Target: transcriptional activator HlyU from Polymorphum gilvum, with the sequence MGKIFGSLFKGDTKGDREPETVEVEYNGYRIVAAPRQANGQWQVAGRIVLETEGTLRQHEFVRADHLSSREDAADFTVRKAKLMIDQQGERIFG

Starting antibody Fv, numbered sequentially along each chain: VH: EVQLVESGGGLVQPGGSLRLSCAASGFTFSDYDMHWVRQAPGKGLEWVAVILLFKGSTAYADSVKGRFTISADTSKNTAYLQMNSLRAEDTAVYYCARELSPLYPPLAYWGQGTLVTVSS VL: DIQMTQSPSSLSASVGDRVTITCRASQDVKTSLAWYQQKPGKAPKLLIYSANRLQSGVPSRFSGSGSGTDFTLTISSLQPEDFATYYCQQNYKQPYTFGQGTKVEIK

Structure prediction before any mutation:
């Protein structure tokens, strides 16, 4: 039995707020959206994860795109990841 | 086939305005960020602006902030660059460009450019 | 803004030479670094993305390396069609700054 666990850690400065992760299952892949806060905006960032026969493969990405809300950045991250999965499939992992 | 075609360049006086268009085809327009990059005669490449079509967010180079506006009309598959308060240093070939893929932002697809000349 | 500095600004080389161009970022850009080729009167052409990944259709004599702040484009055996200007660009943080360019000329 697995437990999907999102975590939010509080910090003591503006830059300490860990990006809240949003996890989405898509066509057997797990998309983890983890926008990074920068200067009152949120940078698009995350990873695509695929587990096959106990082997875990992942592809991290950071884009320069910044949005004004965490929710918008997470939505954008998930959308970009879904498009990439549709276009490339397992070729994402090299 | 991905195709980008710029138009709207020309000769304009300092302080004037122009609107450039980038007609896009061969891909789902709203899936990708669209960029403008310029090149002054005999000089290097300068990134100008980006629009994130999914959310409509924009960003600009400091050299054009407050004077240029990037926008898009998804019903026409067209991106625009409104250029106001033009200066001689804005003279350049203006390219529109599309990112390589949803995850990889480098500019893989470029138009052939449109020349803007700002001169008295 | 992240400043990108290319070296050298120009070079002369012969067909068959190994050519190396460097690019230095003023801040850590991880592997978010691309290389472009541009010939006179033409739009730039993407060669390398993510520092070391070859774009489709680009000959294998082109390679990229580096991470963080120091990056290299290598042409292992220069061909006649490789005389062009080369640009690096970081795409880690807006604005997406280019290097000033490196012109590769025939000796």
């Amino acid at each position: 039995m697995g437990k999907i666990f999102g975590s939010l850690f509080k910090g003591d400065t503006k830059g300490d707020r860990e990006p809240e992760t949003v996890e989405v299952e898509y066509n057997g892949y797990r998309i983890v959206a983890a926008p990074r806060q920068a200067n009152g905006q949120w940078q698009v960032a995350g990873r695509i994860v695929l587990e096959t026969e106990g082997t875990l493969r992942q592809h991290e990405f950071v884009r320069a795109d910044h949005l004004s809300s965490r929710e918008d950045a997470a939505d954008f991250t998930v959308r970009k990841a879904k498009l990439m999965i549709d276009q490339q499939g397992e070729r994402i992992f090299g | 086939e991905v195709q980008l075609v710029e138009s709207g360049g020309g000769l304009v006086q300092p302080g004037g305005s122009l609107r450039l268009s980038c007609a896009a085809s061969g891909f789902t327009f709203s899936d990708y960020d669209m960029h403008w990059v310029r090149q002054a005669p005999g000089k290097g490449l300068e990134w100008v602006a980006v629009i994130l079509l999914f959310k409509g967010s924009t960003a600009y180079a400091d050299s054009v902030k407050g004077r240029f506006t990037i926008s898009a009309d998804t019903s026409k598959n067209t991106a625009y660059l409104q250029m106001n308060s033009l200066r001689a240093e804005d003279t350049a070939v203006y390219y529109c460009a599309r990112e390589l893929s949803p995850l990889y932002p480098p500019l893989a697809y470029w138009g052939q450019g449109t020349l803007v000349t700002v001169s008295s | 803004d992240i400043q990108m500095t290319q070296s050298p600004s120009s070079l002369s080389a012969s067909v068959g030479d190994r050519v190396t161009i460097t690019c230095r970022a003023s801040q850590d850009v991880k592997t978010s670094l691309a290389w472009y080729q541009q010939k006179p009167g033409k739009a730039p052409k993407l060669l390398i993305y993510s520092a070391n990944r070859l774009q489709s259709g680009v000959p294998s004599r082109f390679s990229g390396s580096g991470s963080g702040t120091d990056f290299t484009l290598t042409i292992s055996s220069l061909q006649p069609e490789d005389f062009a200007t080369y640009y690096c660009q970081q795409n880690y943080k807006q604005p997406y700054t280019f290097g000033q360019g490196t012109k590769v000329e025939i000796k």

All structures and binding outcomes here were computed, and none was checked by experiment.

## Candidate 1

Light-chain Lys93Gly removed a CDR-L3 side chain that only grazed target Ala64. When it was introduced into the starting sequence, predicted binding improved, and this candidate became the parent sequence. Gly93 made the same marginal contact, so the contacts did not explain the gain.

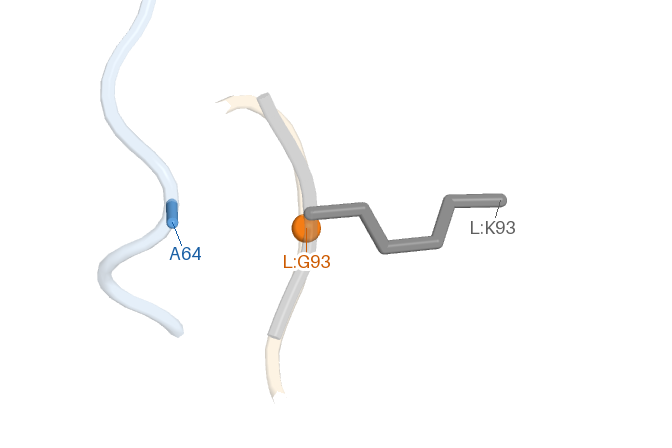
Light-chain Lys93Gly beside target Ala64, with the old side chain in gray, the new in orange and the target in blue. Here and below, any dashes link polar atoms that lie close in one sampled model; the discussion ignores those that don't recur across predictions.

## Candidate 2

Light-chain Gln94Tyr changed the next residue, which had rested against target Ala64. The predicted outcome was an improvement, and the substitution was kept. Tyr94 retained that contact while also packing against and hydrogen-bonding to target Asp65. Its broader reach probably outweighed two losses: the light-chain Tyr96 hydrogen bond to Asp65 and the heavy-chain Asp31 salt bridge to target Arg79.

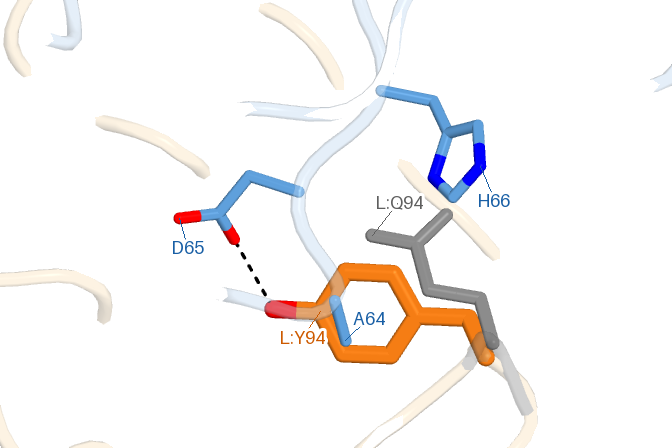
Light-chain Gln94Tyr with target Ala64, Asp65 and His66.

## Candidate 3

Heavy-chain Asp31Tyr + Asp33Glu came with light-chain Tyr92Ile + Tyr96Arg. In CDR-H1, Asp31 had contacted target Lys80 and Leu83, and Asp33 had formed salt bridges with target Arg63 and Lys80. Tyr92 had touched target Arg36, Gln43 and Val62, and Tyr96 target Ala64.

Carrying these substitutions, the modelled complex appeared far less stable, and they were dropped. The antibody could not be placed reliably, leaving no new contacts to interpret.

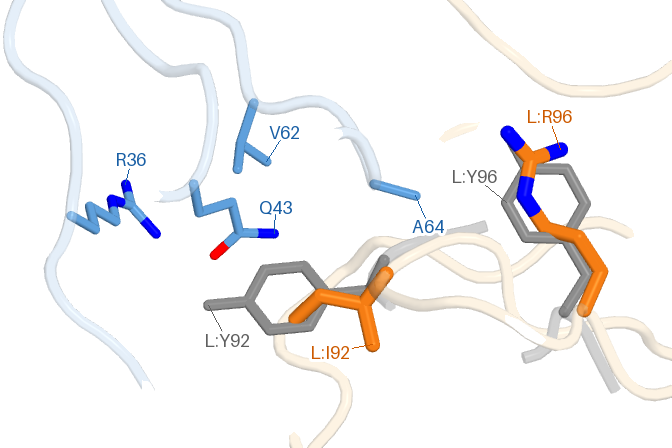
Light-chain Tyr92Ile + Tyr96Arg with target Arg36, Gln43, Val62 and Ala64.

## Candidate 4

Heavy-chain Asp31His + Ser57Thr accompanied light-chain Tyr92Leu + Tyr94Lys. Asp31, Tyr92 and Tyr94 had the contacts described above, while Ser57 brushed target Leu67. With this set, the predicted association deteriorated sharply, so the parent sequence stood.

His31 preserved the aspartate's contacts and Thr57 stayed peripheral. Leu92 lost a hydrogen bond to target Arg36, and Lys94 gave up target Ala64 and Asp65 for a faint touch on His66. Losing Tyr94 plausibly contributed, given its earlier benefit.

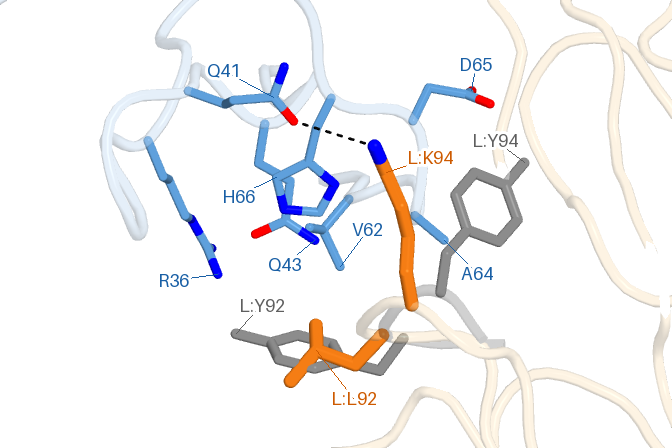
Light-chain Tyr92Leu + Tyr94Lys with target Arg36, Gln43, Val62, Ala64, Asp65 and His66.

## Candidate 5

Heavy-chain Tyr32Asn + Asp33Phe replaced a tyrosine hydrogen-bonded to target Gln87 and the aspartate paired with target Arg63 and Lys80. When both entered the parent sequence, predicted binding weakened, and neither was kept.

Asn32 made no lasting contact. Phe33 lay against target Arg63, Asp65, Phe76 and Lys80, but a neutral ring cannot form salt bridges. The added packing probably failed to repay the lost polar bonds.

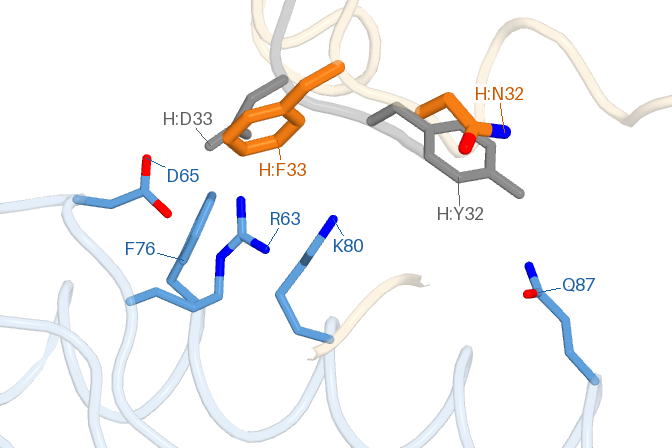
Heavy-chain Tyr32Asn + Asp33Phe with target Arg63, Asp65, Phe76, Lys80 and Gln87.

## Candidate 6

Two changes were made: heavy-chain Ser101Gly + light-chain Tyr92Phe. Ser101, in CDR-H3, had leaned on target Met84, and Tyr92 had hydrogen-bonded to target Arg36. The predicted outcome was no real change, and the parent sequence stayed.

Gly101 left Met84, and heavy-chain Tyr104 lost its hydrogen bond to target His59. Phe92 lost the Arg36 bond but still packed on target Val62 and bonded through its backbone to target Gln43, suggesting that the hydroxyl was dispensable.

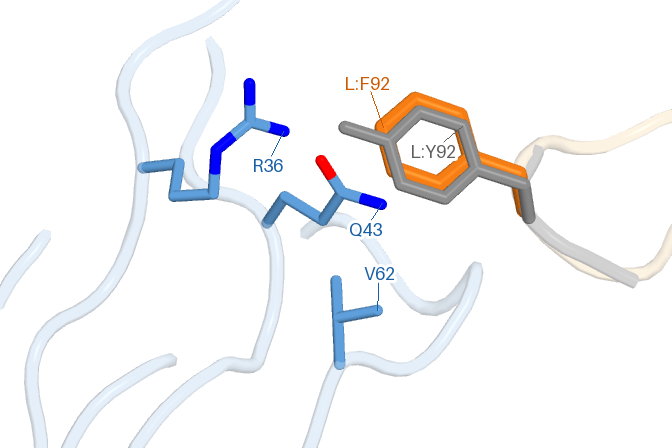
Light-chain Tyr92Phe with target Arg36, Gln43 and Val62.

## Candidate 7

Heavy-chain Lys55Tyr + Pro105Ser altered CDR-H2 and CDR-H3. Lys55 had lain across target Leu67 and Phe76, forming salt bridges with Asp72 and Asp75, while Pro105 skimmed target Arg63. Carrying the pair, the modelled complex appeared more stable, and both substitutions were adopted.

Tyr55 packed against target Leu67, Asp75 and Phe76, with hydrogen bonds to Asp75 and the Phe76 backbone. Ser105 remained marginal, though heavy-chain Leu103 gained a backbone bond to target Arg63, and heavy-chain Asp31 regained its salt bridge. The Leu67 and Phe76 patch may suit a ring better than a charge, but neither substitution was tested alone.

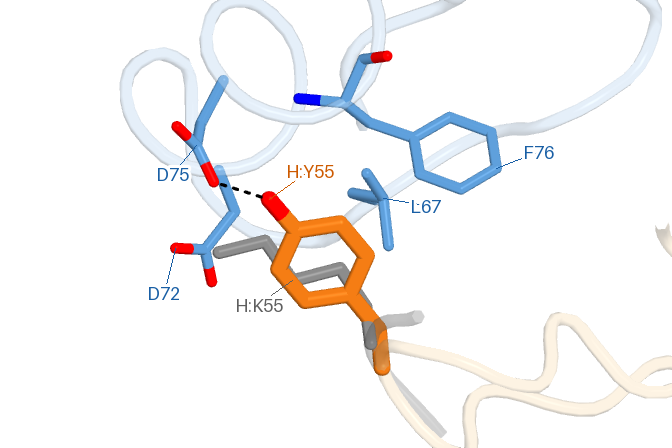
Heavy-chain Lys55Tyr with target Leu67, Asp72, Asp75 and Phe76.

## Candidate 8

Heavy-chain Leu52His + Phe54Ile + Tyr55Ala came with light-chain Arg53Ser. On the target, Leu52 had contacted Asp65 and Phe76, Phe54 had met Arg79, Tyr55 had covered the patch just described, and Arg53 had grazed His59. With these substitutions, the predicted association deteriorated, and they were discarded.

His52 hydrogen-bonded to target Asp65, Ile54 reached target Phe76, Arg79 and Lys80, and Ser53 had no steady partner. Ala55 retained only Phe76. That smaller footprint may have mattered, as may the loss of heavy-chain Asp31's bonds to Arg79 and Lys80.

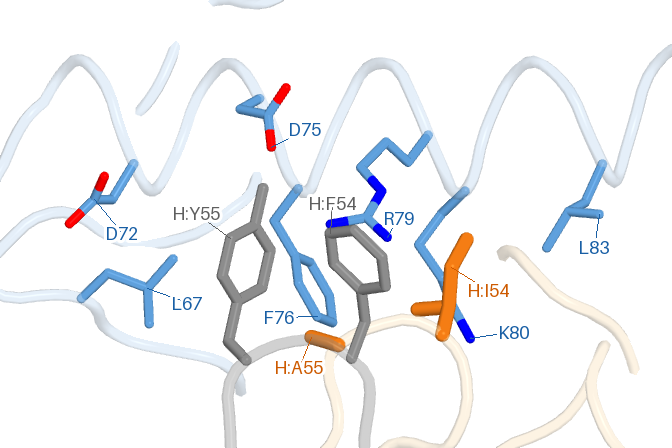
Heavy-chain Phe54Ile + Tyr55Ala with target Leu67, Asp75, Phe76, Arg79 and Lys80.

## Candidate 9

Light-chain Tyr92Glu replaced a residue that packed on target Val62 and bonded through its backbone to target Gln43. When it was introduced, predicted binding was essentially unchanged, and the parent sequence remained. Glu92 lost Val62 but kept the backbone bond, which suggested that the ring contributed little overall.

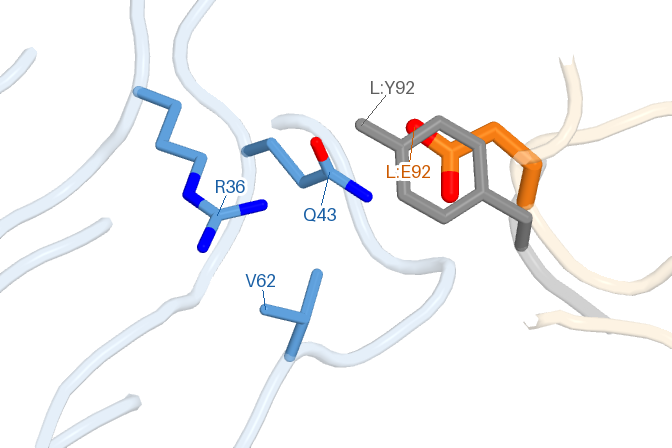
Light-chain Tyr92Glu with target Arg36, Gln43 and Val62.

## Candidate 10

The changes were heavy-chain Tyr55Val + Ser105Pro and light-chain Asn91Asp + Gly93Lys. Tyr55 had engaged target Leu67, Asp75 and Phe76, whereas the others scarcely reached target Arg63 or Ala64. The computed outcome was no appreciable change, and none was carried forward.

Val55 lost the hydrogen bonds yet still covered Leu67 and Phe76, hinting that nonpolar packing mattered most there. The other positions stayed marginal. Restoring Lys93 brought no net penalty in this combination, so opposing effects may have cancelled.

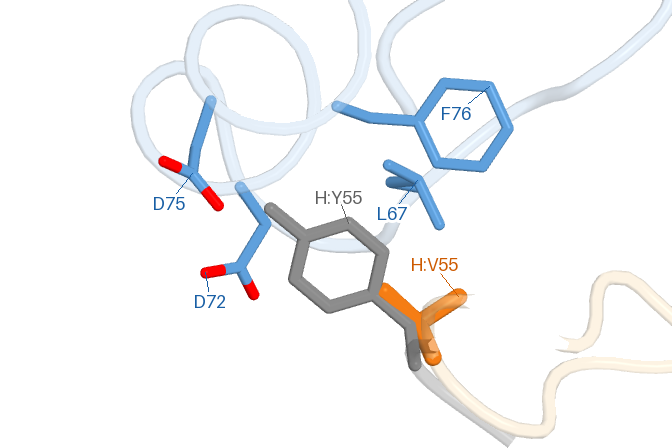
Heavy-chain Tyr55Val with target Leu67, Asp72, Asp75 and Phe76.

## Candidate 11

Heavy-chain Ala108Gly altered a CDR-H3 residue with no persistent target contact. Carrying it, the modelled complex appeared as stable as that of the parent sequence, which was retained. Gly108 also made no contact, so the missing methyl group probably lay too far away to matter.

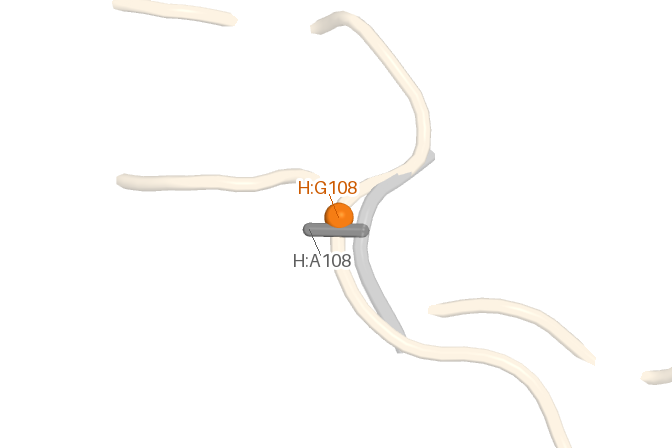
Heavy-chain Ala108Gly, with no target residue near enough to draw.

## Candidate 12

Heavy-chain Ser30Gly trimmed a CDR-H1 residue that lightly touched target Arg79. With it, the predicted association seemed to hold, and the parent sequence stayed. Gly30 had no steady contact, and heavy-chain Asp31 lost its salt bridge to Arg79, implying that this bridge was of minor value.

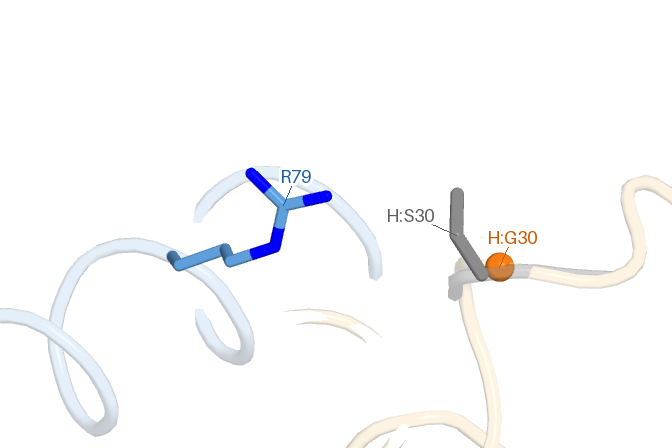
Heavy-chain Ser30Gly with target Arg79.

## Candidate 13

Heavy-chain Phe54Thr joined light-chain Val29Ile + Tyr92Glu + Tyr96Leu. Phe54 had rested on target Arg79, Tyr92 had contacted target Gln43 and Val62, and Tyr96 had met target Ala64. Val29, in CDR-L1, had no steady contact. When these were introduced, predicted binding improved, giving a new parent sequence.

Thr54 packed on target Phe76 and bonded through its backbone to Arg79. Glu92 added a side-chain hydrogen bond to Gln43, Leu96 barely reached Ala64, and Ile29 stayed off the interface. Heavy-chain Leu103 now touched target Ile48, and heavy-chain Ser105 bonded to the Ala64 backbone. Smaller side chains may have let the loops settle differently. Glu92 alone had been neutral, so the gain probably needed at least one of its companions.

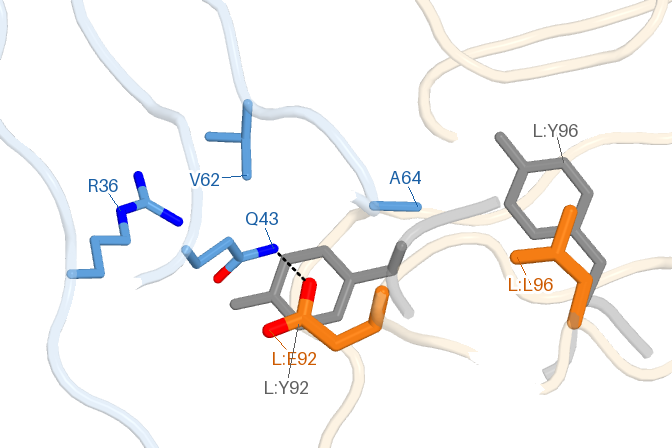
Light-chain Tyr92Glu + Tyr96Leu with target Arg36, Gln43, Val62 and Ala64.

## Candidate 14

Light-chain Glu92Asp shortened the residue that bonded to target Gln43 through both backbone and side chain. The predicted outcome was no change, and Glu92 stayed. Asp92 made both bonds too, so either length apparently sufficed.

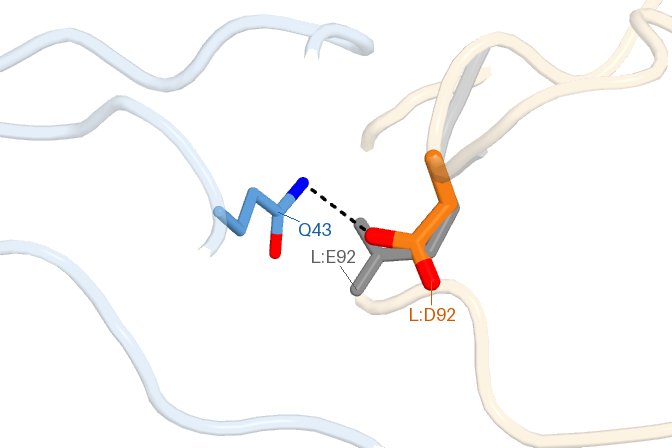
Light-chain Glu92Asp with target Gln43.

## Candidate 15

Heavy-chain Tyr32Asp + light-chain Lys30Gly replaced the hydrogen-bond partner of target Gln87 and a lysine that brushed target Arg36. With this pair, the predicted association deteriorated, and it was dropped.

Neither new residue held a contact, and heavy-chain Glu99 lost its salt bridge to target Lys80. Together with candidate 5, this suggested that short side chains at heavy-chain position 32 could not reach Gln87, although Tyr32 was never changed alone.

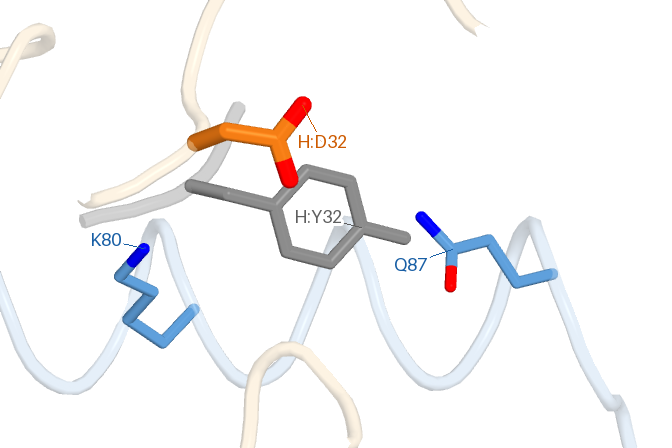
Heavy-chain Tyr32Asp with target Lys80 and Gln87.

## Resulting sequence

Candidate 13 was the best overall, with predicted binding far better than at the start. It carried heavy-chain Phe54Thr + Lys55Tyr + Pro105Ser and light-chain Val29Ile + Tyr92Glu + Lys93Gly + Gln94Tyr + Tyr96Leu.

Final Fv: VH: EVQLVESGGGLVQPGGSLRLSCAASGFTFSDYDMHWVRQAPGKGLEWVAVILLTYGSTAYADSVKGRFTISADTSKNTAYLQMNSLRAEDTAVYYCARELSPLYSPLAYWGQGTLVTVSS VL: DIQMTQSPSSLSASVGDRVTITCRASQDIKTSLAWYQQKPGKAPKLLIYSANRLQSGVPSRFSGSGSGTDFTLTISSLQPEDFATYYCQQNEGYPLTFGQGTKVEIK

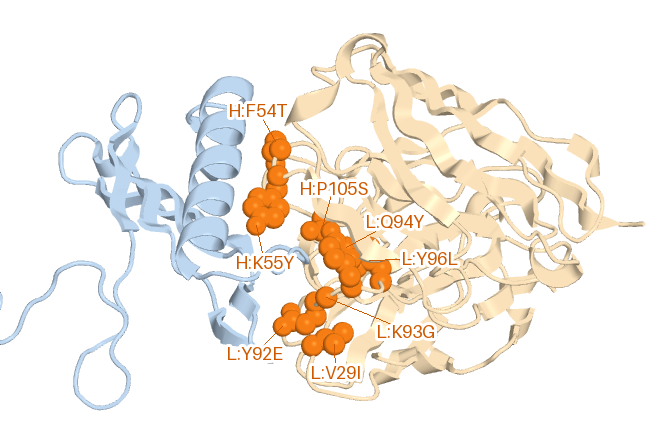
The final complex, with the target in pale blue, the antibody in pale orange and side chains that differ from the start as orange spheres.

## What the target wants

The predictions favored an acidic core, heavy-chain Asp33 and Glu99, opposite target Arg63 and Lys80. Beside it, nonpolar heavy-chain Pro102 and Leu103 covered target Ile48, Phe61, Leu83 and Met84. Of these antibody residues only Asp33 was varied, so the others' roles rested on modelled contacts.

Around that core, the predictions favored tyrosine at heavy-chain 32 for target Gln87, an uncharged side chain at heavy-chain 55 large enough to span target Leu67 and Phe76, and tyrosine at light-chain 94 for target Ala64 and Asp65. Glycine helped at light-chain 93, while light-chain 92 accepted aromatic or acidic residues.

They disfavored shortening heavy-chain Tyr32, replacing heavy-chain Asp33, alanine at heavy-chain 55 and lysine at light-chain 94, although each was seen only alongside other substitutions.